An antibody Fv against a NIPSNAP domain-containing protein

The binder covered a largely helical surface, with an adjoining strand, on a NIPSNAP domain-containing protein from Pseudomonadota. The structures were models, and every effect on binding described here is a prediction drawn from them.

Target sequence: MTRLVEIRTYRLKPGVAEAFHHAVHTVAVPMLKSRNMDVVAYGHSDHEEATYYLIRSYASRAALEAEQDAFYGSSEWKNGPRAELVDRIETYMNTLIWLSEDAIISMRELNKA

Starting Fv: VH: EVQLVESGGVLVKPGGSLKLSCAASGFRMSGSPMSWVRQTPEKRLEWVATIGHLGILKYYTDDVKGRFTVSRDNARNNLFLQMSHLRSEDTGIYYCSRIDFFGALDFWGRGTTLTVSS VL: DIQMTQSPTSLSVSVGETVTITCRISENVYNDLAWYQQKEGKSPQLLVYAASKLADGVPSRFSGSGSGTQYSLKINSLQSEDFGNYYCQHLDYGMLTFGGGTKVEIK

Modelled complex:
Amino acid sequence: MTRLVEIRTYRLKPGVAEAFHHAVHTVAVPMLKSRNMDVVAYGHSDHEEATYYLIRSYASRAALEAEQDAFYGSSEWKNGPRAELVDRIETYMNTLIWLSEDAIISMRELNKA
Amino acid sequence: EVQLVESGGVLVKPGGSLKLSCAASGFRMSGSPMSWVRQTPEKRLEWVATIGHLGILKYYTDDVKGRFTVSRDNARNNLFLQMSHLRSEDTGIYYCSRIDFFGALDFWGRGTTLTVSS
Amino acid sequence: DIQMTQSPTSLSVSVGETVTITCRISENVYNDLAWYQQKEGKSPQLLVYAASKLADGVPSRFSGSGSGTQYSLKINSLQSEDFGNYYCQHLDYGMLTFGGGTKVEIK
């Protein structure tokens, strides 16, 4: 069984990586999860430059587009963390790949406490 | 440099069909929702269609539903508007635009003119 | 359906005057409101997004304000290059709505 995995990489503005992570970890990720979106892993990337990753999984391309449209169009996102997060982003890139559920389970270990 | 260039606008008789194109450069179109907006001869801006970044979700203003189809080719950085059953009220300048994270149209093309007349 | 009422429809003003354009919306849009400028013969250009944030390269004499159902675009000390048409806009999911436009012209 495979799922569509979005690997989003952000390049952040200088000096904001800790604040960006704090808002992602304490506000954005809980909000995504409350909408039943599958947040696989997230965090600082292993780069000297301020870089950050967010990995999410979806059942299909249609599910990805519908779930993201619903979340990013919501009042909760728009009135909550949007400005704080988006204002800290310089640029971003998305990579879409199909992975097995076992591969995704292994990826979740990146954030295990 | 971000650029959007529309093409395909011509004089067409009522009931006719036409396909507009928008070529994007300076950014990866696959990262952004895109829209078509037309400007009437009276200078009003009217939204026509929006397409999600993967080309699956499509939104249309009511008076074009069933007549217009928006599509995109992300590999070639192109956006399209297929139009049929054209009416005189479809006359205007057609712009393609990029939607940013705040729902604003941060880049507009130069426009292509469609005239629907007998 | 969201209704957007932009006023005034037109203004005749002199260089150096201050201009205020208002956009009233039928429901609370929580600062998701953009303003565009269109000069004669050109495409529209983004001036303001998120109600009050200036787009890159926009002179500081432009400012956006408001909340809830009423928003304004202000041009302090209007310059000759500022004449043209101005529009407000809101996006609700994938559906865009524009104000009717305001023509700002030389007195």

Numbering runs sequentially along each chain. Binder residues are marked VH or VL, and unmarked residues belong to the target. At the start, the second VH loop lay against R61, E65 and D69, the third reached V86 and Y92, and VL met the charges of K78, R82 and D87. Each trial was compared with the baseline, the best design up to that point.

1. VH L57→V + VH Y59→R altered a leucine packed against E65 and D69 and a tyrosine hydrogen-bonded to D69. The calculation strongly disfavored the pair, and the complex could not be placed reliably. Arginine might seem a natural partner for this acidic patch, but charge alone evidently did not make up for the changes in shape.

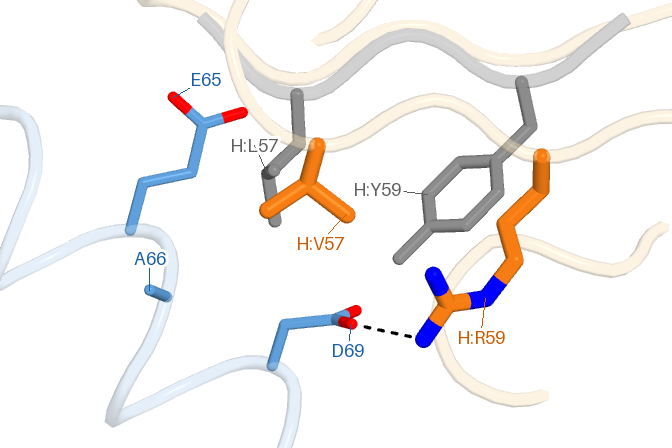
VH L57→V + VH Y59→R near target E65, A66 and D69, with old side chains gray, new ones orange and target residues blue. Throughout, dashed lines are the polar contacts of just the one model drawn; the text goes by what most predictions agree on, which may be fewer bonds.

2. VL Y30→R + VL D32→L replaced a ring resting on N79 and an aspartate salt-bridged to K78 and R82. Binding was predicted to weaken greatly, with no dependable pose. Removing an acid and adding a base beside two positive residues probably spoiled the charge match.

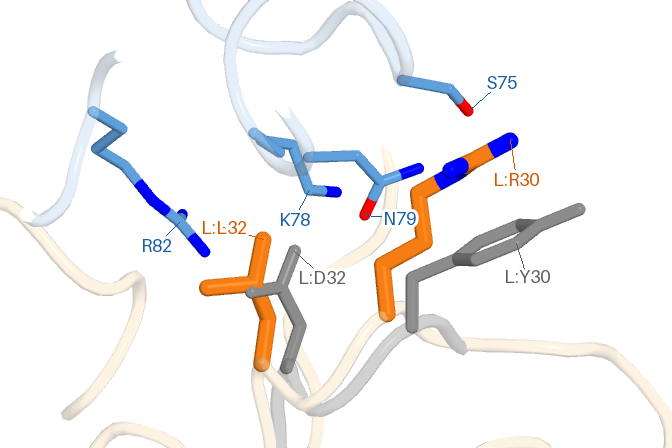
VL Y30→R + VL D32→L overlaid on the baseline pose, near target K78, N79 and R82.

3. VH I56→W + VH F102→E + VL D32→Y + VL L91→Y came next. VH I56 had packed on R61 and A62, VH F102 on R82, A83 and V86; VL D32 held its salt bridges, and VL L91 grazed K78. The set was strongly disfavored by the calculation and left the pose uncertain. Losing the salt bridges and putting carboxylate against nonpolar V86 were both plausible costs.

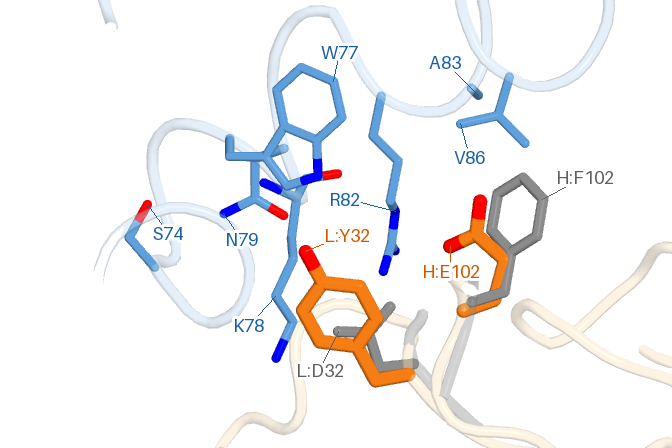
VL D32→Y and VH F102→E overlaid on the baseline pose, near target K78, R82, A83 and V86.

4. VH I56→P + VH F102→W + VL Y30→R + VL Y93→L revisited three of those contacts and changed a tyrosine lying over D69, A70 and G73. A large impairment of binding was predicted, without a trustworthy pose. Proline lacks the amide hydrogen with which VH I56 probably bonded to E65, though no single substitution could be blamed.

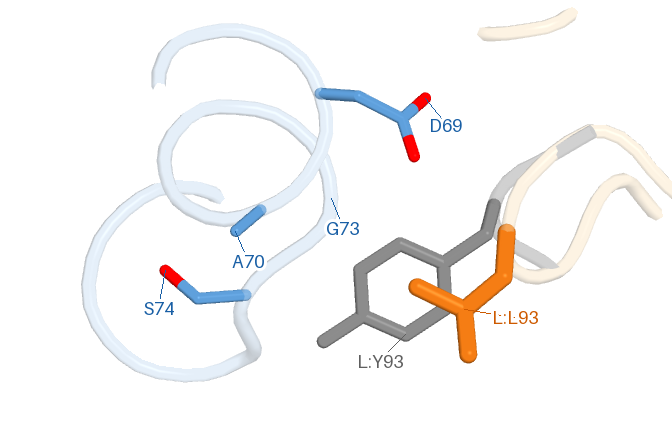
VL Y93→L overlaid on the baseline pose, near target D69, A70, G73 and S74.

5. VH L57→K + VL Y30→L changed the residues covering E65 and D69 on one side and N79 on the other. This was predicted to weaken binding sharply, and no reliable arrangement emerged. As in trial 1, a positive charge offered to the acidic patch did not compensate for what was removed.

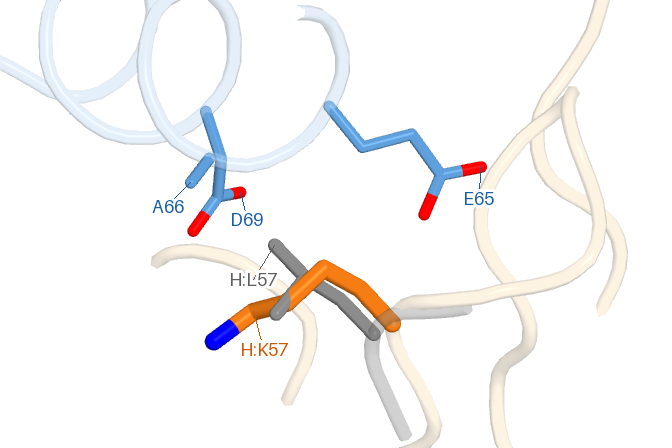
VH L57→K near target E65, A66 and D69.

6. VL Y30→H + VL Y93→Q exchanged the tyrosines on N79 and on D69, A70 and G73 for smaller polar residues. The calculation heavily disfavored them and gave no credible pose. Broad rings may have suited this helical surface, where alanine and glycine leave room for a flat side chain.

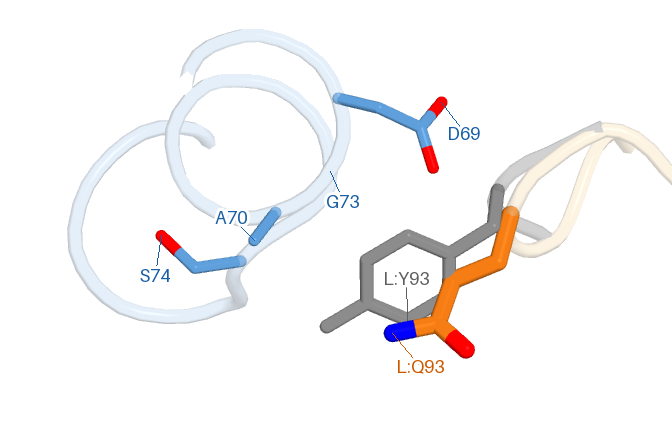
VL Y93→Q overlaid on the baseline pose, near target D69, A70, G73 and S74.

7. VH G31→Q + VH F101→L involved a glycine whose backbone bonded to Y92 and a ring packed on V86 and Y92. The pair was predicted to improve binding and became the baseline. VH Q31 kept the backbone bond, packed on M93 and N94, and hydrogen-bonded to N94. VH L101 retained both nonpolar contacts, and the VL L91 backbone gained a bond to K78. Glutamine's reach along the strand may have helped, although its N94 contacts did not persist in later models.

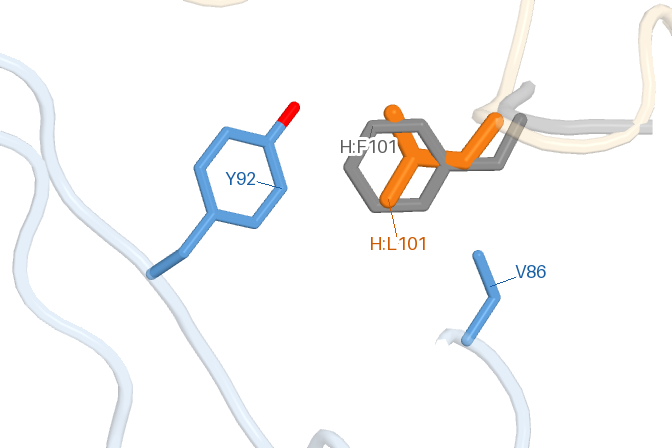
VH F101→L near target V86 and Y92.

8. VH G52→A added a methyl group where glycine had only brushed E65. The calculation favored it, and it was carried forward. The alanine packed against E65, probably filling a small gap beside the backbone hydrogen bonds that cradled this glutamate.

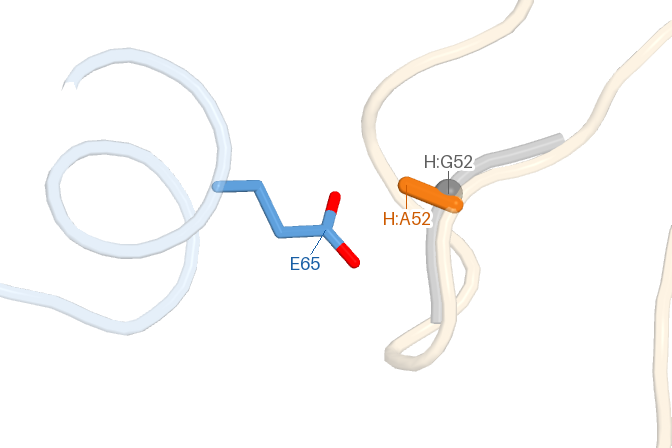
VH G52→A beside target E65.

9. VH L54→S + VH I56→L + VH L101→V + VL Y93→W changed four packing residues. VH L54 had touched R61, L64, E65 and L96, VH I56 lay on R61 and A62, VH L101 on V86 and Y92, and VL Y93 over G73. Predicted binding was severely impaired, and the pose was unresolved. Serine could hardly have replaced leucine's nonpolar surface, one possible cause among several.

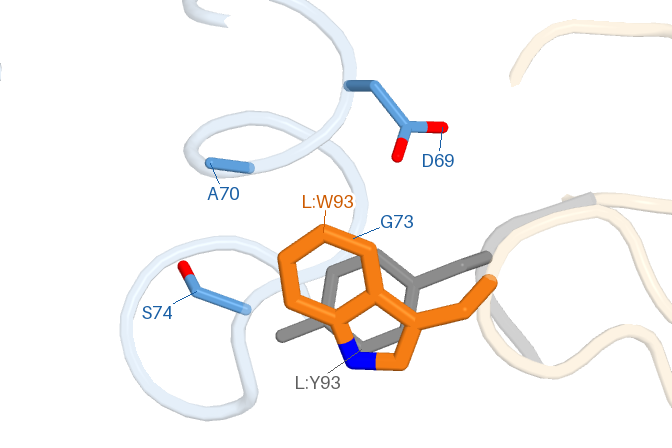
VL Y93→W overlaid on the baseline pose, near target D69, A70, G73 and S74.

10. VH R28→K + VH L54→E + VH Y59→W + VL Y93→S altered contacts with M93, the L64 and L96 patch, D69 and G73, respectively. The calculation strongly disfavored the variant and could not position it with confidence. A glutamate among leucines and next to E65 would be expected to pay for both burial and repulsion.

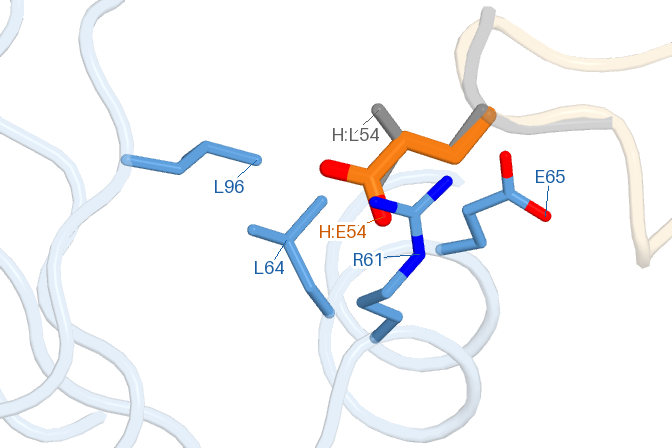
VH L54→E overlaid on the baseline pose, near target R61, L64, E65 and L96.

11. VH S32→F + VH H53→T + VH F102→W + VH G103→D followed. VH S32 and VH G103 had made no lasting contact, VH H53 skimmed L64, E65 and Q68, and VH F102 packed on R82, A83 and V86. Together they were predicted to strengthen binding, and all four entered the baseline. VH D103 formed salt bridges with K78 and R82, while VH W102 extended the packing to D87. VH F32 and VH T53 touched the target only lightly. The added acid and larger ring were the likeliest contributors, though neither was isolated. Tryptophan's presence here suggested that it had not, by itself, caused the loss in trial 4.

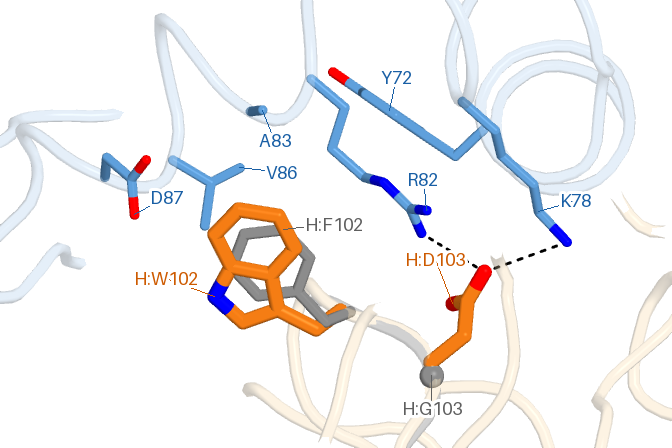
VH F102→W and VH G103→D near target K78, R82, A83, V86 and D87.

12. VH G55→N + VL L91→D changed residues whose backbones bonded to E65 and K78, respectively. The prediction was for much weaker binding. VL D91 kept its backbone bond but gained no salt bridge, VH N55 lost its bond to E65, and VH I56 stopped packing there. The loop's fit around E65 may have been disturbed, despite a new bond from VH T53.

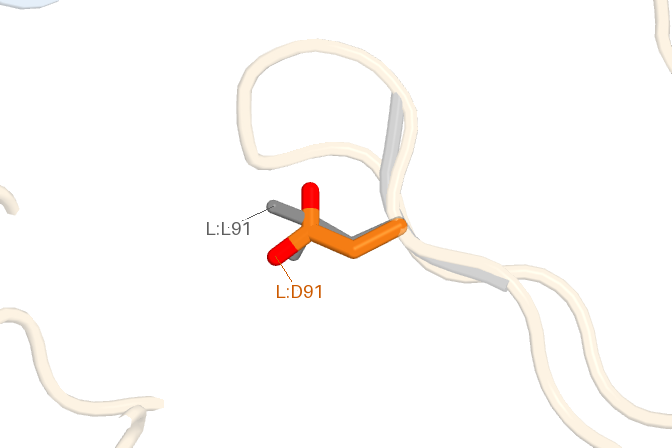
VL L91→D, with no target residue close enough to be drawn.

13. VH L101→Y + VL Y93→L swapped residue types between the contact on V86 and Y92 and that on D69, A70 and G73. The swap was strongly disfavored by the calculation. VH Y101 kept both partners, whereas VL L93 reached only G73, so reduced coverage of that helix was the more visible explanation.

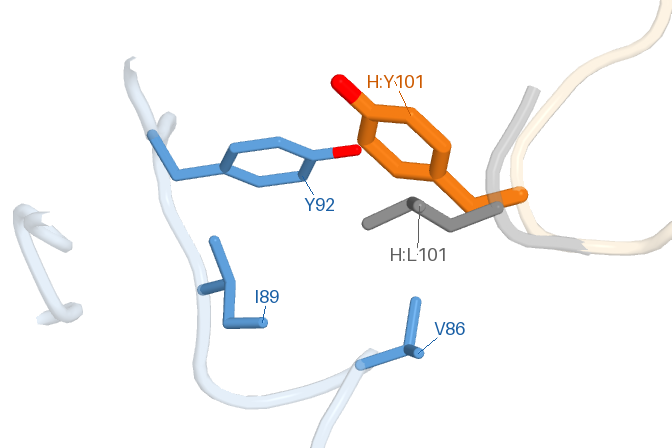
VH L101→Y near target V86, I89 and Y92.

14. VH S30→G + VL K53→S + VL D92→H + VL Y93→K changed two residues without steady contacts, along with the VL K53 salt bridge to D87 and the VL Y93 packing. These were predicted to impair binding greatly. None of the new residues held a stable contact, so the loss probably reflected two interactions removed with nothing gained.

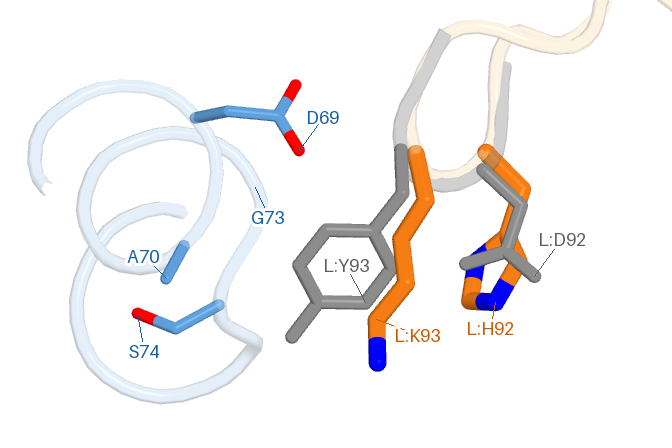
VL Y93→K and VL D92→H near target D69, A70, G73 and S74.

15. VH Q31→M + VH G55→H + VH D103→W + VL Y30→Q altered hydrogen bonding to Y92 and E65, the salt bridges to K78 and R82, and the packing on N79. The calculation heavily disfavored the combination. VH M31 packed on Y92 and M93, VH H55 kept the bond to E65, and VL Q30 hydrogen-bonded to N79. VH W103 packed on Y72, but the salt bridges disappeared, as did the VL L91 bond to K78. The new contacts apparently could not repay those losses.

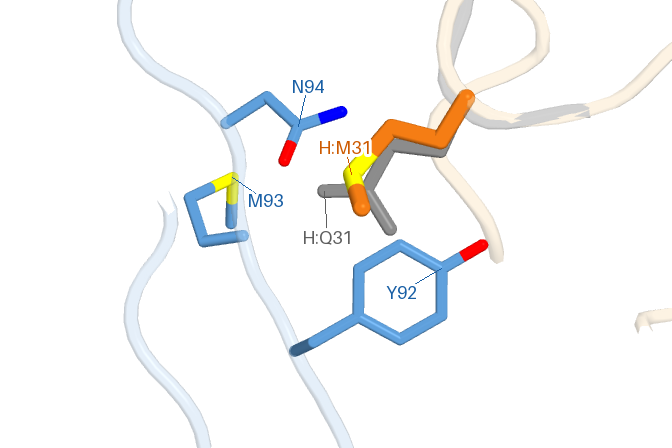
VH Q31→M near target Y92, M93 and N94.

16. VH R28→S + VH Q31→G + VH L54→M + VH D103→G affected contacts with M93, Y92, the L96 patch and the K78 and R82 pair, restoring two original glycines. Binding was predicted to weaken substantially. VH S28 and VH G103 lost touch with the target, VH G31 kept only its backbone bond, and VH M54 traded L96 for L64. The missing salt bridges were again a plausible part of the cost.

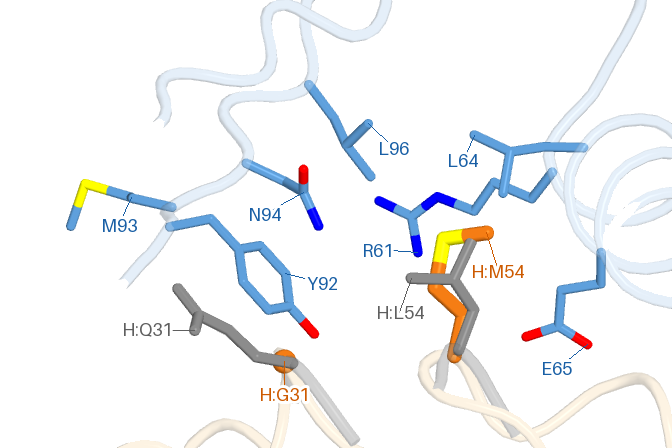
VH L54→M and VH Q31→G near target R61, L64, E65, Y92 and L96.

17. VH A52→R + VH L101→V changed the methyl against E65 and the leucine on V86 and Y92. The pair was disfavored by the calculation, though less severely than the earlier setbacks. VH R52 gained a salt bridge to D69 and VH V101 kept both partners, but VH Q31 lost its backbone bond to Y92 and VH I56 its packing on E65. The bulky arginine or shorter valine may have shifted the loops.

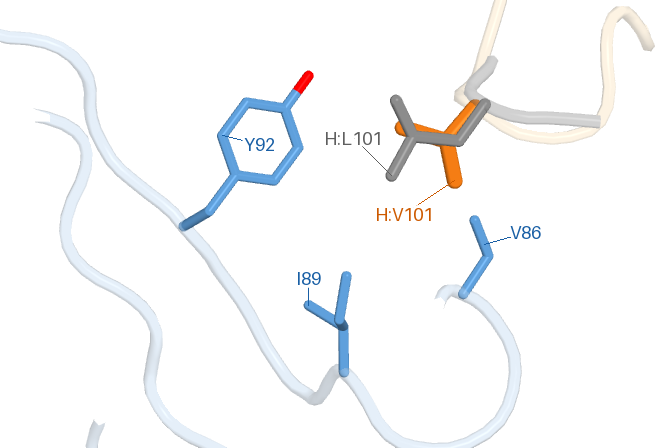
VH L101→V near target V86, I89 and Y92.

The best design was the baseline from trial 11, which also carried the substitutions of trials 7 and 8 and left VL unchanged. It was predicted to bind far more strongly than the starting Fv, with a confidently modeled interface.

Final Fv: VH: EVQLVESGGVLVKPGGSLKLSCAASGFRMSQFPMSWVRQTPEKRLEWVATIATLGILKYYTDDVKGRFTVSRDNARNNLFLQMSHLRSEDTGIYYCSRIDLWDALDFWGRGTTLTVSS VL: DIQMTQSPTSLSVSVGETVTITCRISENVYNDLAWYQQKEGKSPQLLVYAASKLADGVPSRFSGSGSGTQYSLKINSLQSEDFGNYYCQHLDYGMLTFGGGTKVEIK

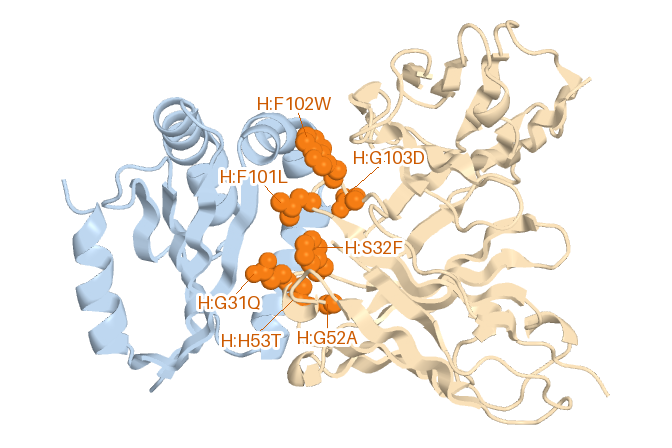
The final complex, with the target pale blue, the binder pale orange and side chains that differ from the start as orange spheres.

For this target, the predictions favored cradling E65 with the backbone of VH residues 54 to 57, with a small alanine at VH 52, leucine at VH 54 and tyrosine at VH 59 bonding to D69. They favored acids at VL 32 and VH 103 facing K78 and R82, and lysine at VL 53 facing D87. The preferred designs covered the V86 patch with leucine at VH 101 and tryptophan at VH 102, met the Y92 strand with glutamine at VH 31, and kept tyrosines at VL 30 and VL 93. The calculation disfavored variants that removed those salt bridges, replaced either VL tyrosine, made VH 54 polar or put bases at VH 52, 57 or 59. Since those substitutions always came in groups, the individual preferences remained inferences; only the alanine at VH 52 was favored in a trial of its own.